Redesigning an antibody Fv against a FeoA-like protein

The target was a ferrous iron transporter FeoA-like domain-containing protein from Bacillota: MKLTDTNSGTQYLVEEIQLELATKRRLESLGMTEGSKIYVMRKKRNGAVIIKIRGTRFALGREIVSGIQVRERTEKRDLT

The starting Fv, with its heavy chain (HC) and light chain (LC) each numbered sequentially, was: VH: QITLKESGPTLVKPTQTLTLTCTVSGFSLSKMDIHWIRQPPGKALEWLGVIAINGVIAYNAAFMSRLTITKDNSKNQVVLTMNNMDPVDTATYYCARSNSTGLYLDYWGQGTLVTVSS VL: DIQMTQSPSSLSASVGDRVTITCKASQDISKKVAWYQQKPGKAPKLLIYDASSRFTGVPDRFSGSGYGTDFTFTISSLQPEDIATYFCQQALRLPLTFGQGTKLEIK

In silico complex, binder last:
């Protein structure tokens, strides 16, 4: 599912980052990679999404959010 | 000649909102990330957040929702806003830059001391 | 979050001495460590990145080594102008975290 379609207050795993290579690499260098565990904190009216990864909150604009595929947390070991 | 300079109030009362401006020169904000870091007197540096190129903004979760970072590329400015100030937030505040491939802070501003007291 | 534990907290040495400071990460950070110099009343300056690479303009008496969790910063021959506090920083991922610092004094 797309990050745009997630529910606030729920955990997900980053499945794929479908953005231009430079943007993808920057997100990765900041700590967002495929398999990253994320918590969706808030979704804004303008399409921006606030997520938490470990000790960091990311504010992602609509363009970035539209290129991120996530999957629901299914089992405890998927989260370790 | 790469420079960063912090500006804003040096004295803030508890519960007020702090606004600091980082003005940069010698590079483009479209190519470099800007971080905010603080140093309480006699204590370790604390990372506050980063505004990266491509519109990514990240904050230290220890500060909850108190932080907002924005930038204006046309003014060469990055702005930190920090809500609900408390005396424990007394620190020297720095802006610093990193490139897009790493998390090394290669150039820093001189810092500005912000004192929070009644 | 990745904690950086720095040792010693203070150090006194003579001009010409070899000075060594260590930093331990709470988890494997590969070579993703930086070392900064902060003189009294001044901002930090980047000296070493990627554990062992000197930043532009940094004298070759400053060096670094290490991989994984244990990192070393060395001044091969201490100069009077090296009086400062030195910090390590992990650069693997956010949030950025720093060692508590080592205050270096000249005898």
């Amino acid at each position: 599912m797309k990050l745009t379609d997630t529910n606030s207050g729920t955990q997900y795993l980053v499945e794929e980052i479908q953005l231009e290579l430079a943007t993808k690499r920057r997100l990765e260098s900041l700590g967002m990679t495929e398999g990253s565990k994320i918590y969706v904190m808030r979704k804004k009216r303008n399409g921006a999404v606030i997520i938490k990864i470990r000790g960091t909150r990311f504010a992602l604009g609509r363009e970035i959010v539209s290129g991120i595929q996530v999957r629901e947390r299914t089992e405890k070991r998927d989260l370790t | 000649q790469i420079t960063l300079k912090e500006s804003g109030p040096t004295l803030v009362k508890p519960t007020q909102t702090l606004t600091l401006t980082c003005t940069v020169s010698g590079f483009s904000l479209s190519k470099m990330d800007i971080h905010w870091i603080r140093q309480p007197p006699g204590k370790a540096l604390e990372w506050l957040g980063v505004i990266a190129i491509n519109g990514v903004i990240a904050y230290n979760a220890a500060f909850m929702s108190r932080l907002t970072i924005t930038k204006d590329n046309s003014k060469n400015q990055v702005v930190l806003t920090m809500n609900n100030m408390d005396p424990v937030d007394t620190a020297t505040y720095y802006c610093a830059r990193s490139n897009s491939t790493g998390l090394y802070l290669d150039y820093w501003g001189q810092g500005t001391l912000v004192t929070v007291s009644s | 979050d990745i904690q950086m534990t720095q040792s010693p907290s203070s150090l006194s040495a003579s001009v010409g001495d070899r000075v060594t400071i260590t930093c331990k990460a709470s988890q494997d950070i590969s070579k993703k460590v930086a070392w900064y110099q902060q003189k009294p009343g001044k901002a930090p300056k980047l000296l070493i990145y990627d554990a062992s690479s000197r930043f532009t303009g940094v004298p070759d008496r400053f060096s670094g080594s290490g991989y994984g969790t244990d990192f070393t910063f060395t001044i091969s021959s201490l100069q009077p102008e090296d009086i400062a506090t030195y910090f390590c920083q992990q650069a693997l991922r956010l949030p950025l975290t720093f060692g508590q610092g080592t205050k270096l004094e000249i005898k």

All structures and outcomes here came from computational prediction, and none was measured in an experiment.

Step 1, HC G55P + S98E, ranked far worse than the starting design, the first incumbent. HC G55 in CDR-H2 had grazed target A59 and I64, while HC S98 in CDR-H3 had no steady contact. The variant could not be placed reliably on the target, so its contacts offered no explanation.

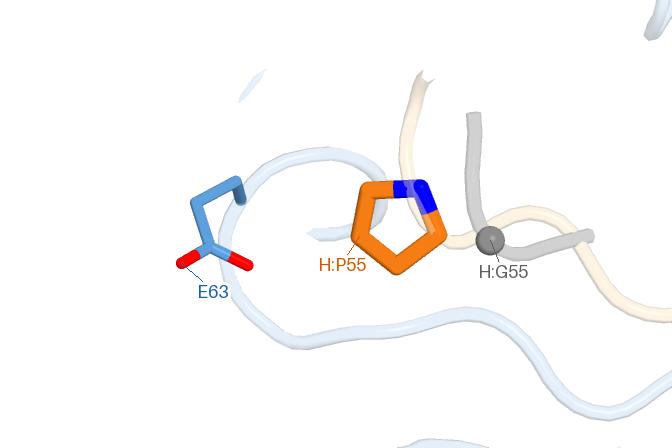
HC G55P beside target E63, with the old side chain in gray, the new one in orange and the target in blue. Each close-up shows one of several predicted models, with close polar atoms joined by dashes; the discussion ignores those that don't recur across predictions.

Step 2 tried HC K31E + S98E and was predicted to destabilize the complex greatly. Neither HC K31 in CDR-H1 nor HC S98 had touched the target consistently. The changes made the loops more negative, but without a dependable pose the cause remained unclear.

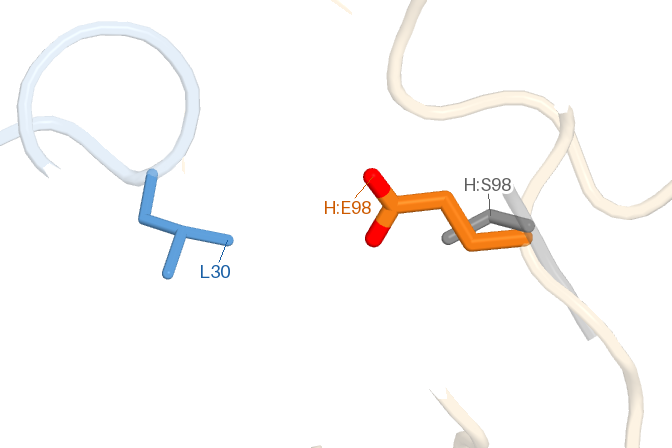
HC S98E near target L30, with the variant laid onto the incumbent's pose.

In step 3, HC I53V + G55P ranked worse. HC position 53 made no steady contact with either side chain. The proline only brushed target A59, L60 and G61, and the intervening HC N54 stopped packing against target T23. The CDR-H2 turn may have shifted without gaining anything in return.

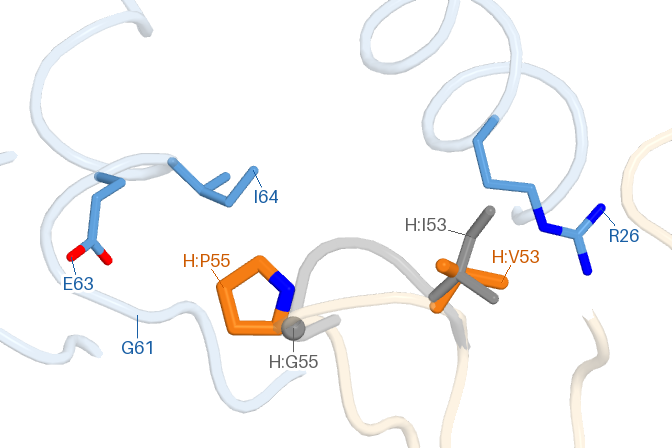
HC I53V + G55P with target R26, G61, E63 and I64.

Step 4, HC N54Y + T101Q, left the ranking about level. HC N54 had hydrogen-bonded to target T23 and packed against it; tyrosine gave up the bond and lay across A22, T23 and R26. HC Q101 grazed target R26 where threonine had grazed S29, and LC L94 gained packing on target F58. Added surface may have balanced the lost bond, and the incumbent stayed.

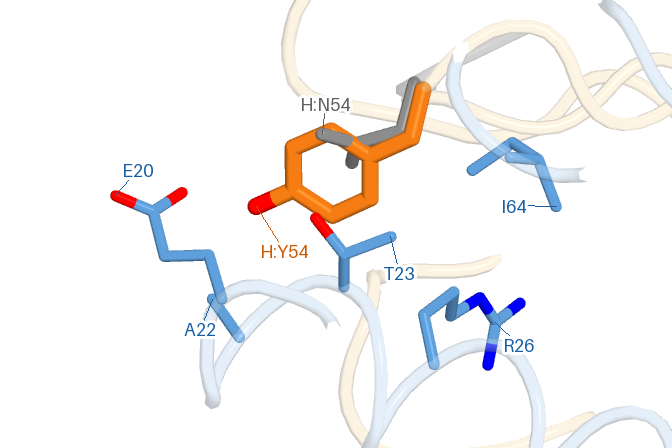
HC N54Y with target E20, A22, T23, R26 and I64.

Step 5 combined HC N54T + Y59L with LC R93E and was predicted to destabilize the complex. LC E93 replaced a like-charge pairing with target R54 by a salt bridge, normally a good trade. However, HC T54 lacked the hydrogen bond to target T23, HC L59 kept the backbone bond to target R57 but lost the packing, and HC V56 slipped off target L27 and F58. Those losses plausibly outweighed the new charge pair.

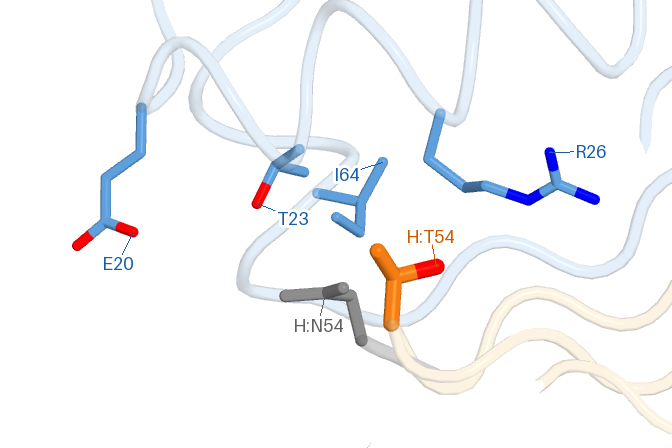
HC N54T with target E20, T23, R26 and I64.

With HC A58Q + Y59D, step 6 ranked far worse. HC A58 had rested on target F58, and HC Y59 had bonded backbone to backbone with target R57 while packing against it. No reliable pose emerged. A larger polar residue and a short acid might have disturbed this pairing with the target's strand, though their effects could not be separated.

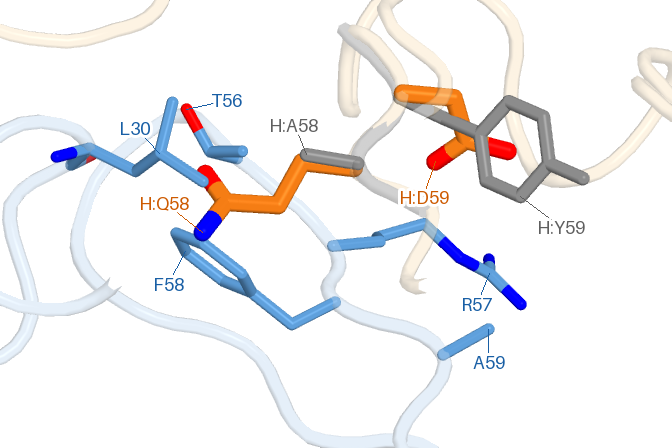
HC A58Q + Y59D overlaid on the incumbent's pose, with target L30 and T56 through A59.

Step 7, HC L103H + LC P95I, was predicted to be strongly destabilizing. HC L103 had lightly touched target S29 and L30, and LC P95 in CDR-L3 had sat against target G55. The variant's placement was uncertain, so added polarity beside a target leucine and the loss of a loop-shaping proline were only possible causes.

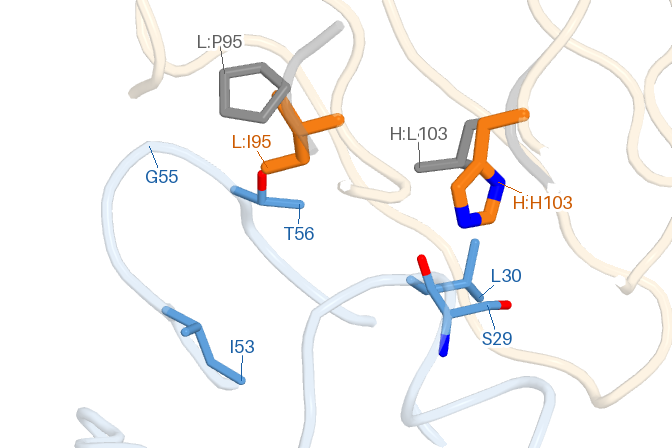
HC L103H + LC P95I superposed on the incumbent's pose, with target S29, L30, I53, G55 and T56.

Step 8 introduced HC A52L + N99L, ranked better and became the incumbent. Alanine had scarcely reached target R26 and L30, whereas HC L52 packed against L30. HC position 99, previously out of contact, now hydrogen-bonded to target R26 through its backbone.

The neighbors rearranged too. HC L103 packed against target L30, HC V56 traded target L27 and L30 for I64, and LC D1 bonded to the backbone of target G55, although HC N54 lost its packing on target T23. Fuller hydrophobic cover of the target helix may have helped, but the credit belonged to the pair of changes.

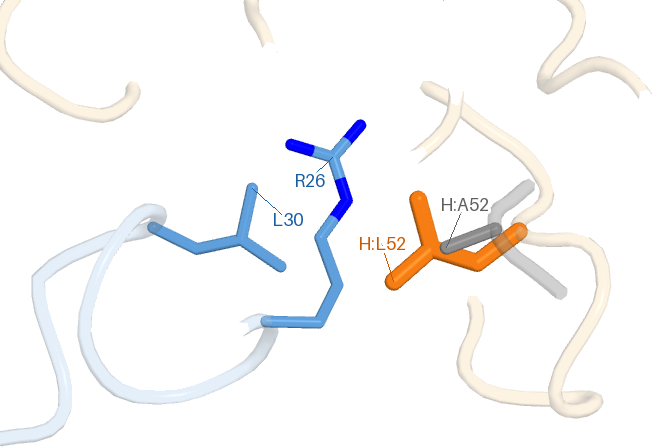
HC A52L with target R26 and L30.

Step 9, HC D33E + Y59R + T101Q, ranked worse than this new incumbent. HC E33 preserved the aspartate's salt bridge to target R26 and added packing, HC R59 kept the backbone bond to target R57, and HC position 101 still only grazed target R26. HC V56 lost its hold on target I64. That loss, or placing an arginine beside target R57, may have been the cost.

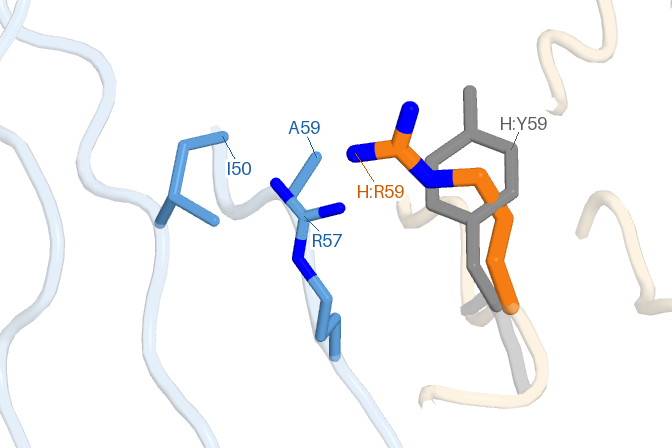
HC Y59R with target I50, R57 and A59.

For step 10, HC N54G + T101P + LC L94I, the prediction was a large destabilization. Both HC positions had been marginal contacts. LC I94 kept leucine's packing on target L30, T56 and F58 but lost its backbone hydrogen bonds to L30 and T56. The backbone bonds from HC A61 to target G55 and from HC L99 and S100 to target R26 also vanished. New packing on target R26 and L27 apparently could not compensate.

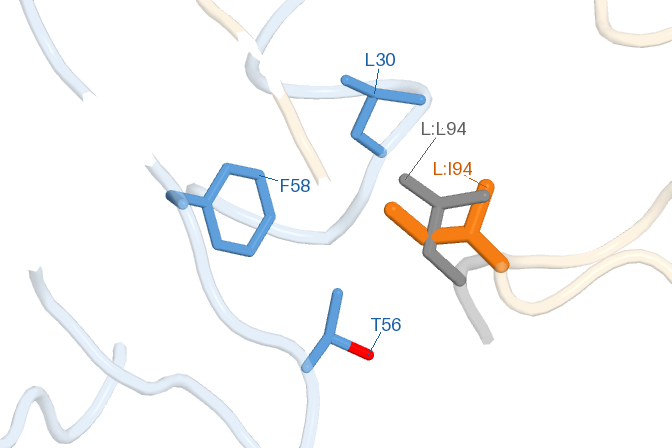
LC L94I with target L30, T56 and F58.

Step 11 made HC D33S + Y59S + LC L92H and ranked far worse. Serine at HC position 33 removed the salt bridge to target R26. HC S59 retained the backbone bond to target R57, and LC H92 brushed target S29 as leucine had. Elsewhere, LC D1 and L94 lost hydrogen bonds to target G55 and L30, respectively. Depriving target R26 of its acidic partner was a likely contributor, though that change was not tested alone.

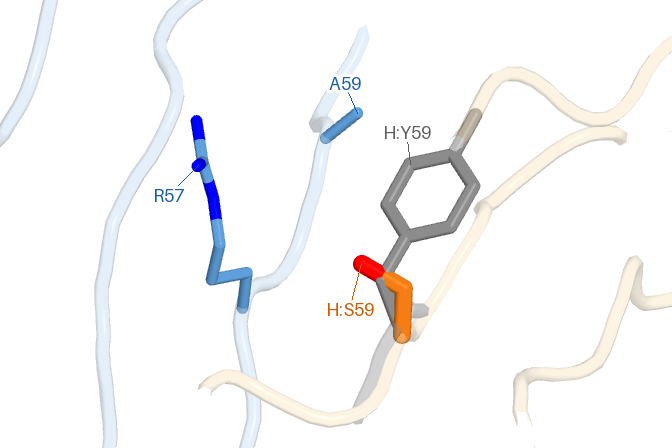
HC Y59S with target R57 and A59.

In step 12, HC L52I + G55W + G102Q was predicted to destabilize the complex severely. HC I52 still packed against target L30, and HC W55 gained packing and a backbone bond with target G61. In CDR-H3, however, HC positions 99 and 102 lost their backbone bonds to target R26, and HC L103 came off target L30. Glycine at HC position 102 may have allowed a loop shape that glutamine could not adopt.

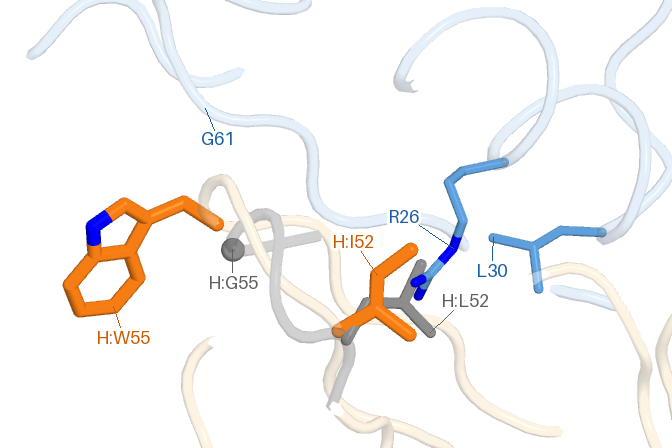
HC L52I + G55W with target R26, L30 and G61.

Step 13 applied HC G55P + S98E to the incumbent; it was predicted to stabilize the complex and was carried forward. Where glycine had grazed target A59, HC P55 bonded backbone to backbone with target G61 and packed against E63 and I64. HC E98 turned a faint contact with target R26 into a salt bridge, while HC L99, S100 and G102 gave up their backbone bonds to that arginine.

These same changes had ranked far worse in step 1. The only difference was the presence of HC A52L + N99L, which presumably positioned the loops so that the rigid proline and the acid could find partners.

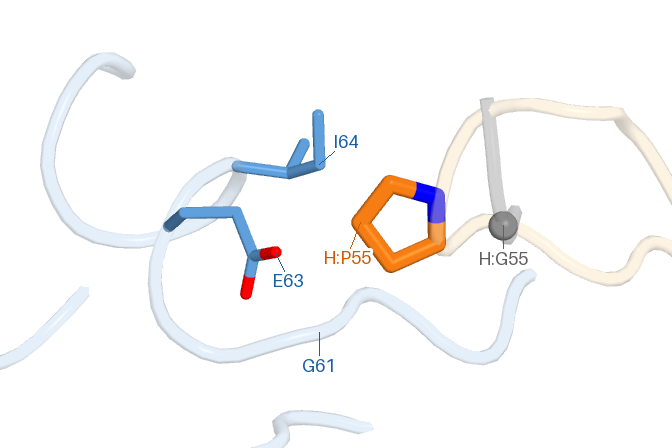
HC G55P with target G61, E63 and I64.

Step 14, HC K31E + I53V + V56I, ranked worse. HC positions 31 and 53 had no steady contact before or after, and HC I56 packed against target L27, L60 and I64 just as valine had. The contacts did not explain the decline.

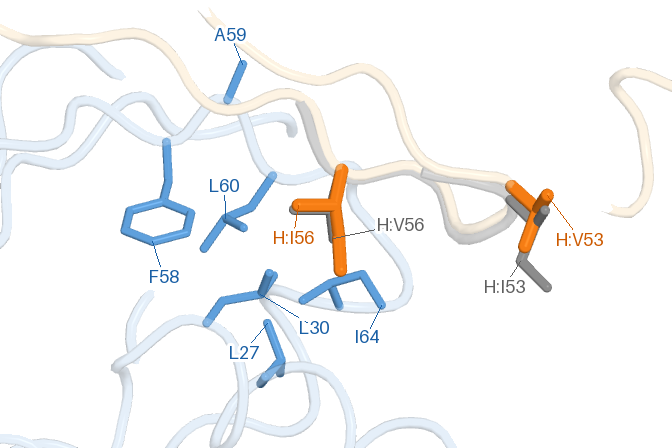
HC I53V + V56I with target L27, L30, F58, A59, L60 and I64.

Step 15 brought HC N54I + T101G + LC V33L, which ranked better and replaced the incumbent. HC I54 extended asparagine's light contacts with target T23 and R26 to L27 and I64. HC G101 grazed target R26 and S29 where threonine had made no steady contact, LC position 33 stayed out of the interface, and HC L52 lost its packing on target L30. Isoleucine may have suited its hydrophobic neighbors, but such faint contacts gave no firm explanation.

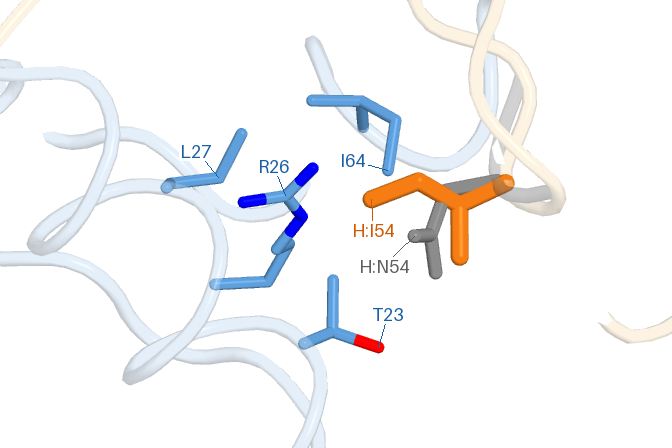
HC N54I with target T23, R26, L27 and I64.

That design was the best overall and ranked far better than the start. It carried HC A52L + N54I + G55P + S98E + N99L + T101G and LC V33L: VH: QITLKESGPTLVKPTQTLTLTCTVSGFSLSKMDIHWIRQPPGKALEWLGVILIIPVIAYNAAFMSRLTITKDNSKNQVVLTMNNMDPVDTATYYCARELSGGLYLDYWGQGTLVTVSS VL: DIQMTQSPSSLSASVGDRVTITCKASQDISKKLAWYQQKPGKAPKLLIYDASSRFTGVPDRFSGSGYGTDFTFTISSLQPEDIATYFCQQALRLPLTFGQGTKLEIK

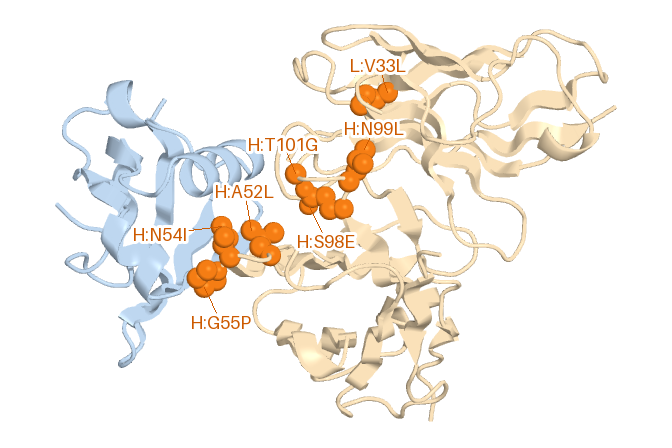
The whole final complex, with the target in pale blue, the binder in pale orange and the side chains that differ from the start as orange spheres.

The predictions favored a binder that paired its backbone with the target's strand and flanking loops: HC P55, I57, Y59 and A61 bonded to target G61, A59, R57 and G55, respectively. Nonpolar side chains surrounded that pairing, with HC P55 and V56 on target I64, small HC A58 on target F58 and aromatic HC Y59 along target R57. LC L94 covered target L30, T56 and F58, and LC P95 sat on target G55. On the helix, the favored arrangement gave target R26 two acidic partners, HC D33 and E98, with hydrophobic HC L52 against it. HC P55 + E98 helped only once HC L52 + L99 were in place.

The predictions disfavored every combination that replaced HC D33, V56, A58, Y59, G102 or L103, or LC L94 or P95, although none of these was changed alone. They also argued against giving up backbone hydrogen bonds merely for more packing, and against assuming that a conservative swap would be harmless.